# Shaping a minibinder against an Hpt domain

The target is an Hpt domain-containing protein from Methylobacterium; such domains pass phosphoryl groups along bacterial signalling relays. The site is built mostly from helices and poses a mixed chemical problem. Greasy side chains offer a surface to bury, but acidic and basic residues sit among them, and a binder must cover the first without leaving the second unpaired.

Every structure and every outcome below was computed, not measured, so statements about binding are model predictions rather than experimental findings.

Target sequence: MSQALVNRETLDELSAVIGPEKLAGIVERFLLGLAGAIEEGDRSPDDYGREAHTLVSMSGMLGCDALSQACRTVEEAATTGLDLTEPLAALRRLRDQTVLALQDLGAVMPRKDQPAITASSGASKVSTAPSGG

Starting binder, a 77-residue minibinder: SEERREILRAFRRVFRRMGYPDALERKFREMLREYPGLSPREIAAEFFLKLVTHGGDPERIDFAEIAAEIEAEIAAQ

Computed backbone of the complex, before any changes:
């Protein structure tokens, strides 16, 4: 039973349906959007709630249940007029953890089924993580 | 056919996770009916791409847009 932030069975099922290249592209777009999501600032509860609403479905579809539940908590608090301070803090922690988990899955997943690993079609810094840092 | 059945089965599992499986499955079946010449796998991939890209709202799925994108991919083959 997995306690991971990302459900691998969900990603495997998606890959079987839409293909690994399309799934990888969707995950990359999700990561980019997630990294910039729910930023601090002078934003209304409605803004946060709307953004969280979008993330509920996207994260759930990609097997990120904990993130999806945190987004739903923010959305519900915004809708009912509750204080968002703690829900947003929890969501931001899960956002950061989920970003790292998705990056780790892309970087460290067994790639024995993927031939062209050299030259790396992923672009950006696909080499193994520089341990510095 | 056999491919269509496999795709529907896999699509149902994905829909259960997304929280509104009936609406999404109904739209998927409807598009298969309206566009019988398009591959079920290609339709499934575009449905999922649109859902993730547009926030998971099944009411934002536009069949004509998806069909045009699939036809453009076929023409580029």

On the target, Leu14, Val17, Ile18, Ile26, Met61 and Leu62 supply much of the greasy surface. Glu13 and Asp65 are acidic, while Lys22 and Arg29 are basic. The starting binder met this surface mainly with helices 1 and 3. Each mutant below was built on the running best, the best design up to that point.

## Arginine 41 to leucine

Binder Arg41, on helix 3, used its side chain to hydrogen-bond to the backbone of target Ala16 and Val17. With arginine 41 to leucine, predicted binding came out weaker than for the running best, so the starting design was kept. The model gave no reliable placement for the mutant, so its new contacts cannot be read. The likely reason is that leucine cannot form hydrogen bonds through its side chain.

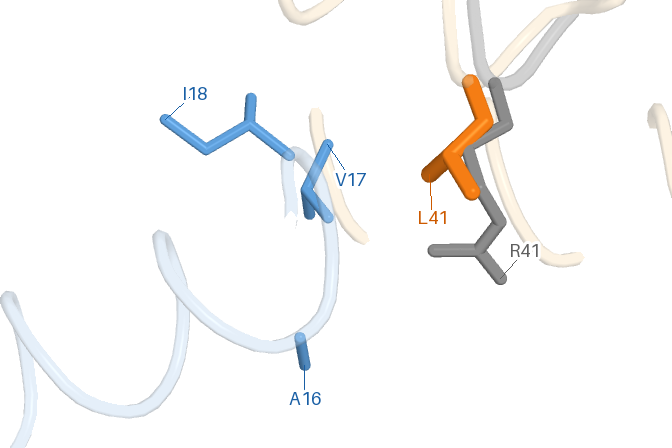
Arginine 41 to leucine, with the mutant laid onto the earlier design's pose: old side chain gray, new one orange, and target Ala16, Val17 and Ile18 blue. These views use one predicted model apiece and draw its polar contacts as dashes; only those that persist from model to model count as bonds in the text.

## Valine 52 to tryptophan

Binder Val52, on helix 3, rested against target Ile26 and Met61. For complex formation with the target, the predicted consequence of valine 52 to tryptophan was a large gain, and the mutant became the running best. Trp52 kept both contacts and added Arg29, Phe30, Met58 and Leu62, plus a side-chain hydrogen bond to the backbone of Met58. Binder Gly55 also gained a backbone hydrogen bond to target Ser57. The larger aromatic surface probably buried more of the greasy patch.

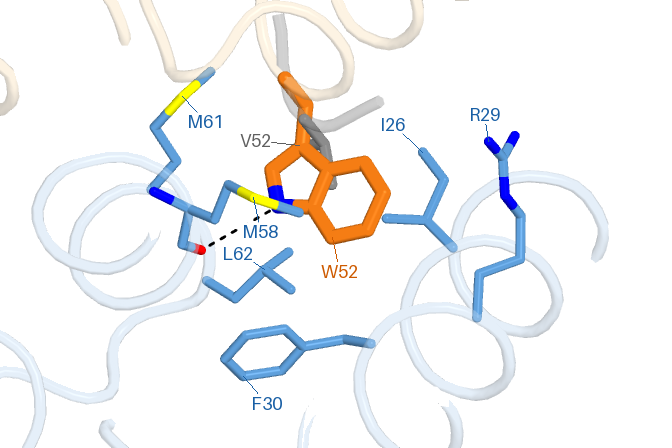
Valine 52 to tryptophan beside target Ile26, Arg29, Phe30, Met58, Met61 and Leu62.

## Arginine 41 to valine

Binder Arg41 still hydrogen-bonded to the backbone of target Ala16 and Val17, and it also lay against Ile18. Relative to the running best, arginine 41 to valine was predicted to make the interaction with the target weaker, and it was not carried forward. Val41 kept the Ile18 contact but lost the hydrogen bonds. As with leucine, the missing polar group is the likely cause.

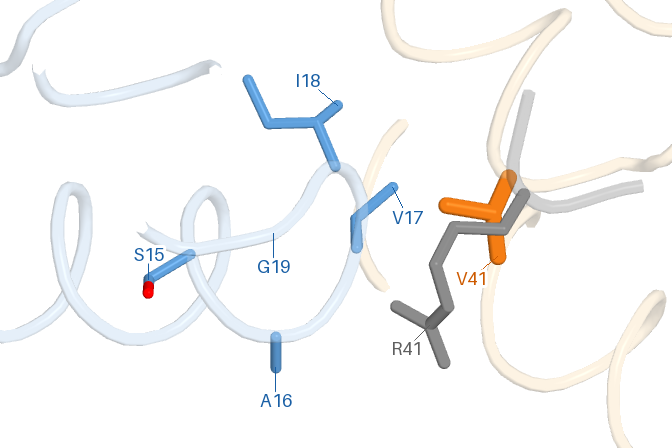
Arginine 41 to valine beside target Ser15, Ala16, Val17, Ile18 and Gly19.

## Glycine 19 to histidine

Binder Gly19, in the loop after helix 1, had no steady contact with the target. The predicted binding call for glycine 19 to histidine was improved relative to the running best, and the substitution was carried forward. His19 hydrogen-bonded to target His53 and Glu75, lay against His53 and Val56, and made a backbone hydrogen bond to Ser57. Nearby, binder Val14 reached Met61, and Arg17 gained contacts with Thr10 and Gly60. Two hydrogen bonds, from Trp52 and Gly55, disappeared. A polar aromatic ring probably suited this polar corner better than no side chain at all.

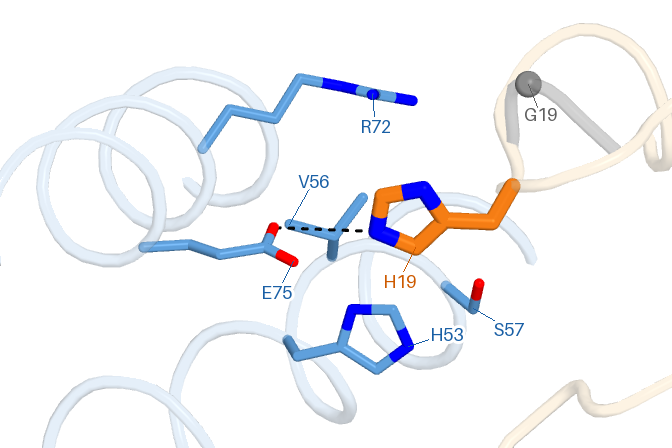
Glycine 19 to histidine, with the old binder laid onto the new pose, beside target His53, Val56, Ser57, Arg72 and Glu75.

## Phenylalanine 11 to valine

Binder Phe11, on helix 1, lay against target Val17. With phenylalanine 11 to valine, predicted binding came out about equal to the running best, which stayed in place. Val11 made only slight contact with Val17. Binder Ile7, Val14 and Phe48 each lost a contact as well, with Val17, Leu14 and Ile26 respectively. The contacts do not explain why these losses carried no predicted cost.

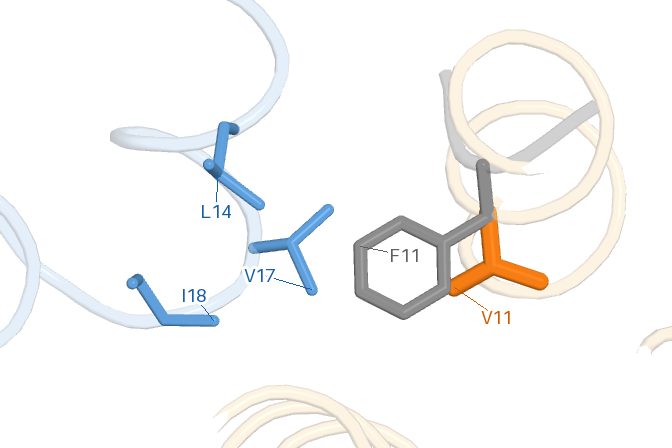
Phenylalanine 11 to valine beside target Leu14, Val17 and Ile18.

## Valine 14 to isoleucine, leucine 49 to valine

Binder Val14, on helix 1, covered target Leu14 and Met61, while binder Leu49, on helix 3, touched Ile26. For complex formation, the predicted consequence of the two substitutions together was a gain, and both were carried forward. Ile14 kept its partners, and Val49 moved from Ile26 to the side chain of Lys22. Binder Arg13 lost its contact with Glu13. The contacts do not account clearly for the gain, and it cannot be divided between the two substitutions.

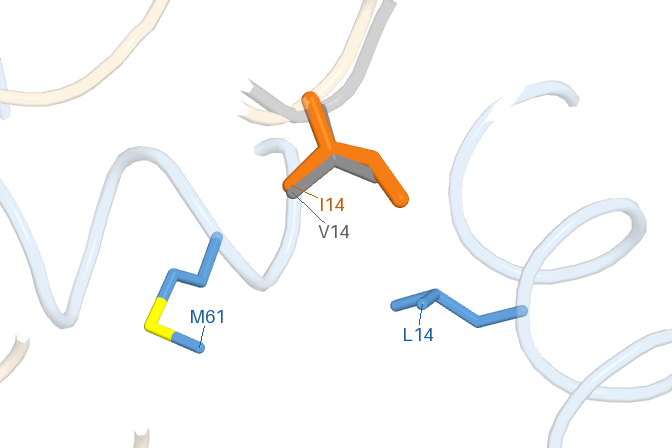
Valine 14 to isoleucine beside target Leu14 and Met61.

## Alanine 45 to serine, threonine 53 to leucine

Both residues sit on binder helix 3. Ala45 lay against target Ile18, and Thr53 only grazed Arg29. Relative to the running best, the pair was predicted to make the interaction neither stronger nor weaker, and it was not adopted. Ser45 kept Ile18 and gained a hydrogen bond to Lys22, while Leu53 still only grazed Arg29. Binder Val49 lost its contact with Lys22, which may have offset the new hydrogen bond.

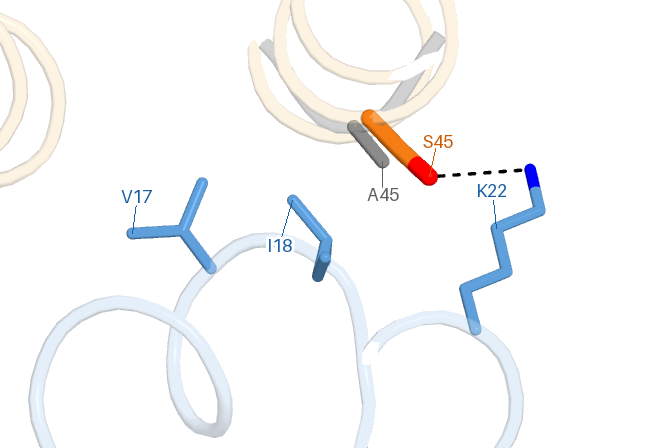
Alanine 45 to serine beside target Val17, Ile18 and Lys22.

## Arginine 17 to glycine

Binder Arg17, near the end of helix 1, hydrogen-bonded to target Thr10, formed a salt bridge with Asp65, and lay against Asp65 and Gly60. The predicted binding call for arginine 17 to glycine was weakened relative to the running best, so arginine stayed. Gly17 made only faint contact with Val56, Gly60, Ser68 and Arg72. Losing the positive charge opposite Asp65 is the likely reason.

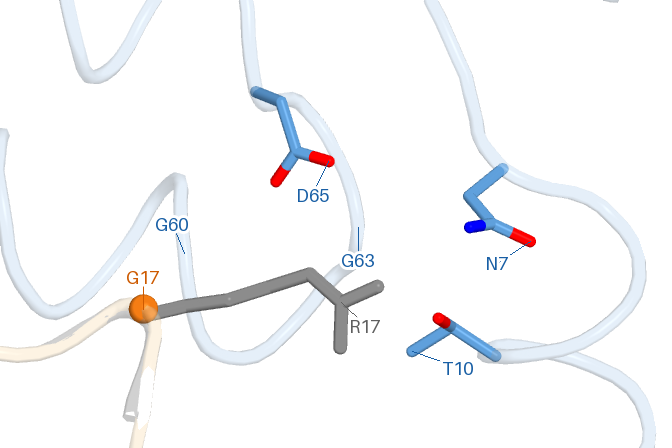
Arginine 17 to glycine beside target Asn7, Thr10, Gly60, Gly63 and Asp65.

## Alanine 10 to serine, phenylalanine 11 to leucine, phenylalanine 48 to leucine, isoleucine 70 to valine

On binder helix 1, Ala10 touched target Glu13 and Phe11 touched Val17. Phe48, on helix 3, covered Leu14, Ile18, Ile26 and Met61, while Ile70, on helix 4, had no steady target contact. With these four substitutions, predicted binding came out stronger than for the running best, and all four were carried forward.

Ser10 added a hydrogen bond to Glu13, and Leu11 kept Val17. Leu48 shifted to Val17 and Ile18, and Val70 remained without a steady contact. Elsewhere, binder Arg13 regained Glu13, Arg17 hydrogen-bonded to the backbone of Gly60, and Val49 reached Ile18, though Ile14 lost Met61. The added polar contacts may have helped, but no single substitution can be credited.

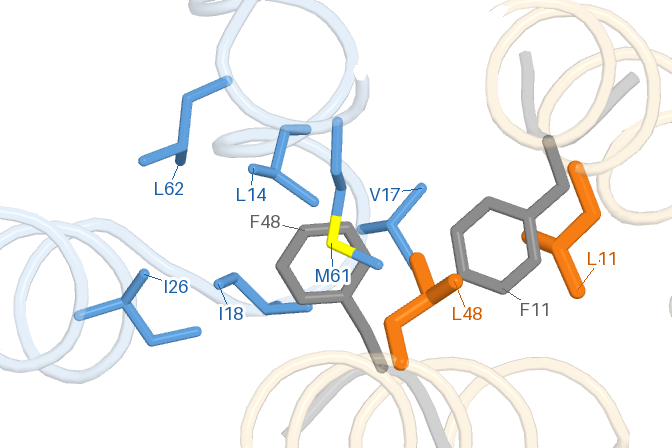
Phenylalanine 48 to leucine and phenylalanine 11 to leucine beside target Leu14, Val17, Ile18, Ile26, Met61 and Leu62.

## Methionine 18 to leucine, tyrosine 20 to leucine

These binder residues flank His19 in the loop. Met18 lay against target Ser57 and Met61, and Tyr20 both hydrogen-bonded to His53 and lay against it. For complex formation, the predicted consequence of the two substitutions was a large loss, and the running best stood. Leu18 kept only Met61, and Leu20 had no steady contact. Binder His19 lost its hydrogen bond to His53, and Arg17 exchanged its salt bridge with Asp65 for one with Glu13. Losing polar contacts around His53 probably contributed, though the two substitutions cannot be separated.

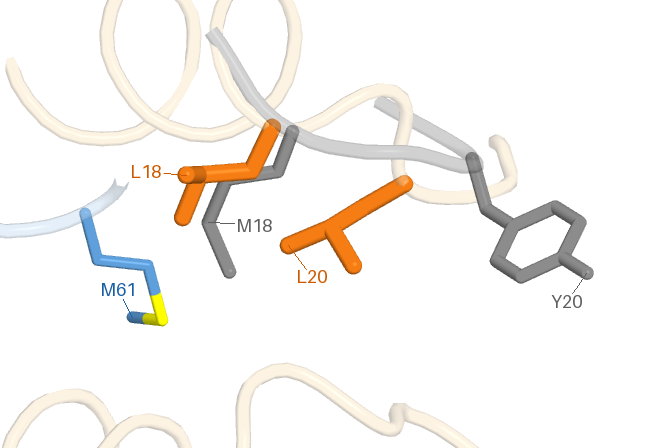
Methionine 18 to leucine and tyrosine 20 to leucine, with the old binder laid onto the new pose, beside target Met61.

## Arginine 17 to lysine

Binder Arg17 now hydrogen-bonded to target Thr10 and to the backbone of Gly60, lay against both residues, and kept its salt bridge with Asp65. Relative to the running best, arginine 17 to lysine was predicted to make the interaction neither stronger nor weaker, and arginine was retained. Lys17 kept the Thr10 hydrogen bond, the Gly60 contact and the salt bridge, losing only the hydrogen bond to the Gly60 backbone. The preserved positive charge probably explains the tie.

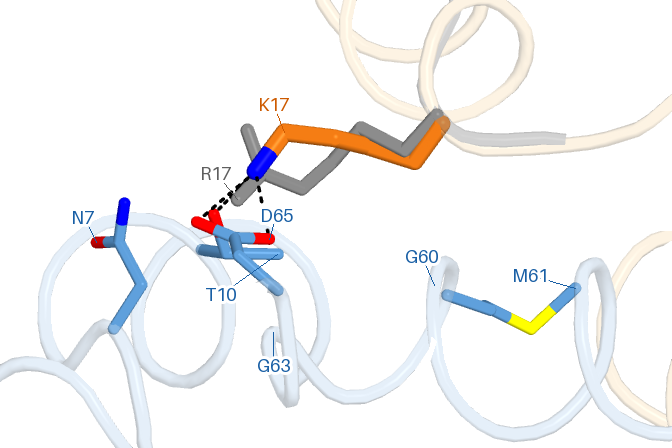
Arginine 17 to lysine beside target Asn7, Thr10, Gly60, Met61, Gly63 and Asp65.

## Leucine 48 to lysine

Binder Leu48, on helix 3, lay against target Val17 and Ile18. The predicted binding call for leucine 48 to lysine was greatly weakened relative to the running best, and leucine stayed. The model offered no trustworthy pose, so there are no new contacts to describe. A charged side chain facing two greasy residues is the likely problem.

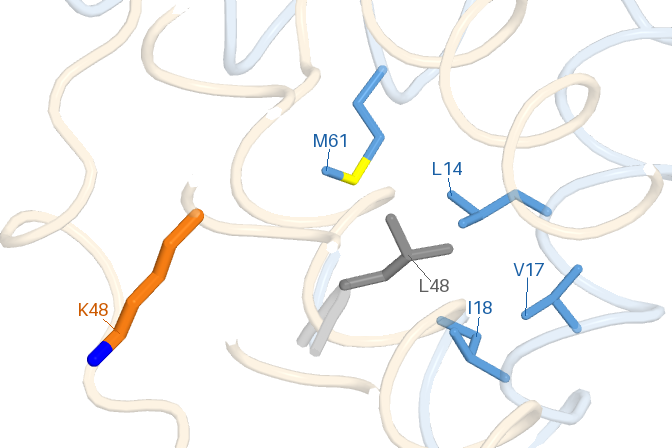
Leucine 48 to lysine, with the mutant laid onto the earlier design's pose, beside target Leu14, Val17, Ile18 and Met61.

## Histidine 19 to serine, tyrosine 20 to serine, tryptophan 52 to phenylalanine, glycine 56 to valine

Binder His19 and Tyr20 both engaged target His53, and His19 also met Val56, Ser57 and Glu75. Trp52 covered the greasy patch and hydrogen-bonded to the backbone of Met58, while loop residue Gly56 only brushed Ser57. With these four substitutions, predicted binding came out far weaker than for the running best, and none was kept.

Ser19 hydrogen-bonded only to Ser57, and Ser20 had no steady contact. Phe52 lost Arg29 and the Met58 hydrogen bond, while Val56 gained Thr54, Ser57 and Met58. The lost aromatic contacts with His53 probably mattered, but the shares are unknown.

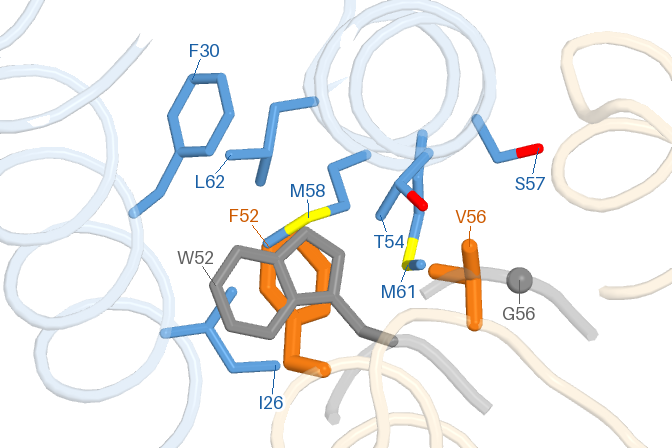
Tryptophan 52 to phenylalanine and glycine 56 to valine beside target Ile26, Phe30, Thr54, Ser57, Met58, Met61 and Leu62.

## Histidine 19 to glycine, tryptophan 52 to phenylalanine

Binder His19 held target His53, Val56, Ser57 and Glu75, and Trp52 held the greasy patch. For complex formation, the predicted consequence of the pair was a loss, and the running best was unchanged. Gly19 had no steady contact, and Phe52 again lost Arg29 and the Met58 hydrogen bond. Binder Tyr20 also let go of His53, although Met18 gained a backbone hydrogen bond to Ser57. Removing the histidine side chain is a likely contributor; the effect of phenylalanine cannot be separated here.

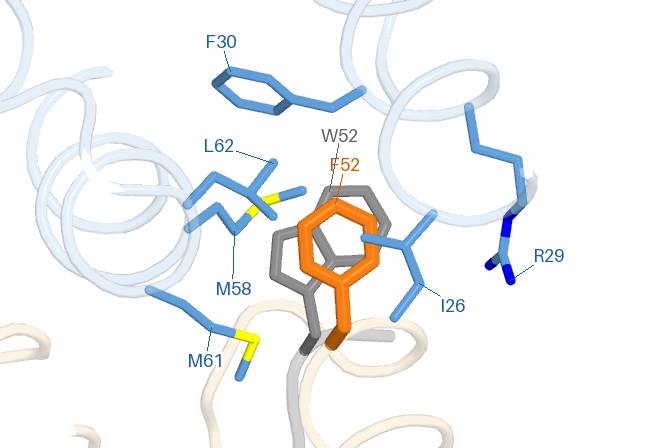
Tryptophan 52 to phenylalanine beside target Ile26, Arg29, Phe30, Met58, Met61 and Leu62.

## Histidine 19 to glycine, alanine 45 to serine, tryptophan 52 to phenylalanine, threonine 53 to leucine

Binder His19 and Trp52 had the contacts just described, Ala45 touched target Ile18, and Thr53 now hydrogen-bonded to Arg29. Relative to the running best, the four substitutions were predicted to make the interaction weaker, and they were dropped. Gly19 had no steady contact. Ser45 gained a hydrogen bond to Lys22, Phe52 lost only the Met58 hydrogen bond, and Leu53 lay against Arg29 without hydrogen-bonding. The lost histidine contacts again probably outweighed the gain at Ser45.

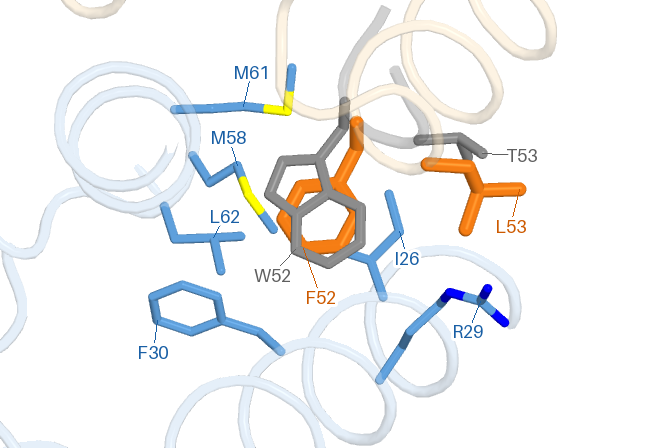
Tryptophan 52 to phenylalanine and threonine 53 to leucine beside target Ile26, Arg29, Phe30, Met58, Met61 and Leu62.

## Histidine 19 to glycine

Here the loop substitution stood alone, removing the side chain that met target His53, Val56 and Glu75. The predicted binding call was weakened relative to the running best, so histidine stayed. Gly19 made only faint contact with Arg72. Binder Tyr20 lost its hydrogen bond to His53, and Leu11 and Leu51 lost Val17 and Met61, while Met18 gained a backbone hydrogen bond to Ser57. With nothing else changed, the predicted loss can be assigned to this substitution, probably through the missing polar ring.

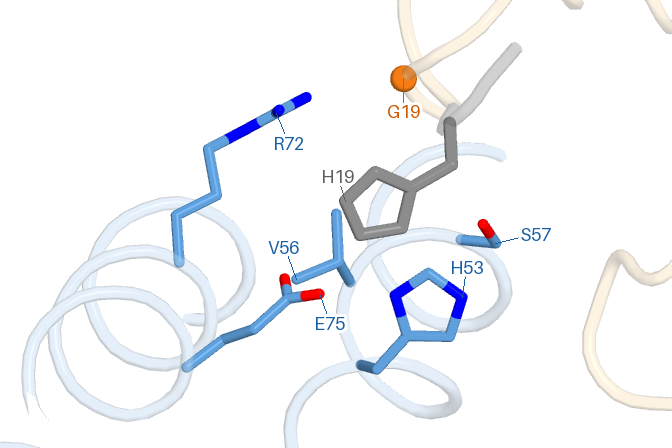
Histidine 19 to glycine beside target His53, Val56, Ser57, Arg72 and Glu75.

## Alanine 44 to tryptophan, leucine 48 to methionine

On binder helix 3, Ala44 only skimmed target Val17, and Leu48 lay against Val17 and Ile18. With both substitutions, predicted binding came out far weaker than for the running best, which remained. Trp44 contacted Val17, and Met48 moved to Leu14 and Met61. Binder Leu11 lost Val17, and Thr53 lost its hydrogen bond to Arg29. The bulky tryptophan may have disturbed the fit, but the contacts alone do not explain so large a drop.

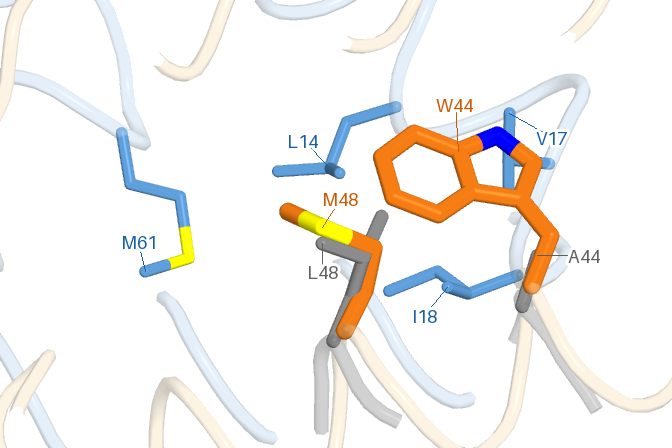
Leucine 48 to methionine and alanine 44 to tryptophan beside target Leu14, Val17, Ile18 and Met61.

## Leucine 11 to isoleucine, tyrosine 20 to valine, leucine 48 to isoleucine, threonine 53 to isoleucine

Binder Leu11 touched target Val17, Tyr20 engaged His53, Leu48 covered Val17 and Ile18, and Thr53 hydrogen-bonded to Arg29. For complex formation, the predicted consequence of the four substitutions was a large loss, and none was adopted. Ile11 and Val20 had no steady contact, Ile48 kept only Ile18, and Ile53 touched Arg29 without a hydrogen bond. Binder His19 also lost its hydrogen bond to His53. Fewer polar contacts probably contributed, with the shares unresolved.

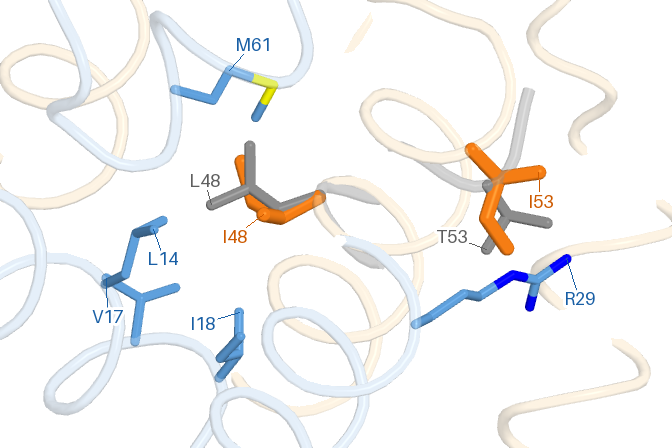
Leucine 48 to isoleucine and threonine 53 to isoleucine beside target Leu14, Val17, Ile18, Arg29 and Met61.

## Leucine 11 to glutamine, arginine 13 to tyrosine

On binder helix 1, Leu11 lay against target Val17, and Arg13 formed a salt bridge with Glu13. Relative to the running best, the pair was predicted to make the interaction much weaker, and it was rejected. No reliable pose emerged, so the new contacts are unknown. Losing a positive charge opposite Glu13 and placing a polar group near Val17 may both have hurt.

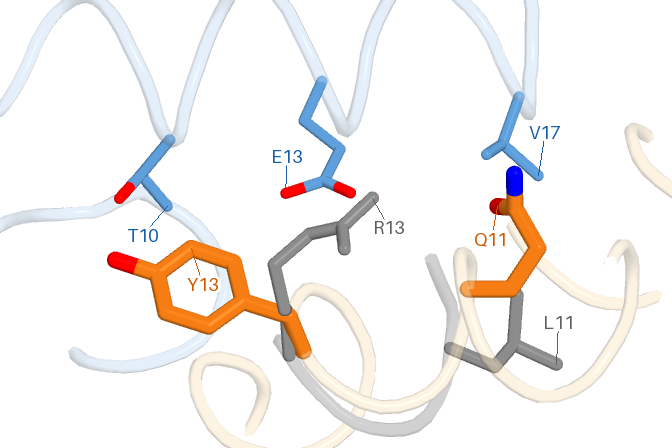
Arginine 13 to tyrosine and leucine 11 to glutamine, with the mutant laid onto the earlier design's pose, beside target Thr10, Glu13 and Val17.

## The overall best design

The overall best was the mutant that brought in Ser10, Leu11, Leu48 and Val70, on top of Ile14, His19, Val49 and Trp52. Its predicted binding was far stronger than the starting design's, and its modelled interface was confident.

Final binder sequence: SEERREILRSLRRIFRRMHYPDALERKFREMLREYPGLSPREIAAEFLVKLWTHGGDPERIDFAEIAAEVEAEIAAQ

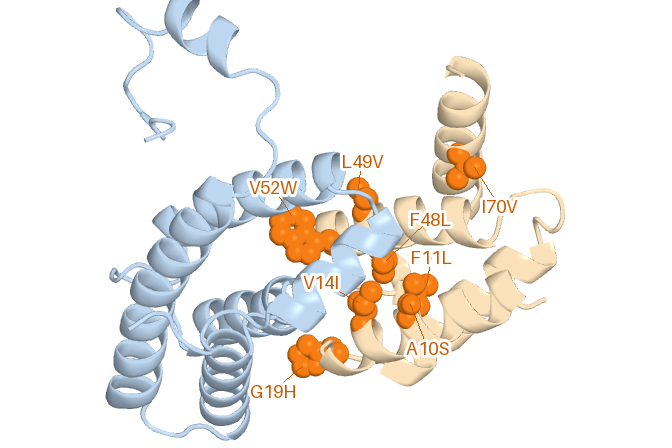
The whole final complex, with the target pale blue, the binder pale orange, and the side chains that differ from the start shown as orange spheres.

## What this target wants from a binder

The predictions favor a large aromatic side chain at binder position 52, over target Ile26, Phe30, Met58, Met61 and Leu62. Tryptophan was far better than valine there. Phenylalanine was tried only alongside the loss of His19, so its own cost is unknown.

At position 19 they favor histidine, which reaches target His53, Val56 and Glu75; returning to glycine alone weakened predicted binding. Neighboring Tyr20 also meets His53 and is best kept, though its replacements were always tested in combination.

Position 17 calls for a long, positively charged side chain near Asp65: lysine matched arginine, and glycine did not. Position 41 favors arginine, which hydrogen-bonds to the target backbone, since leucine and valine both fell short.

Position 48 should stay greasy against Val17 and Ile18. Lysine alone was far worse, and leucine is the safest choice, because methionine and isoleucine appeared only in combinations that failed in the model. Position 11 tolerated a change from phenylalanine to valine, and leucine arrived as part of a favorable set. Arg13, opposite Glu13, is also worth keeping, though it was changed only together with position 11.

Positions 45 and 53 look more forgiving, as serine and leucine together made no predicted difference. Above all, the predictions advise against placing charge on the greasy patch, stripping the polar loop near His53, or removing the positive charge that faces Asp65.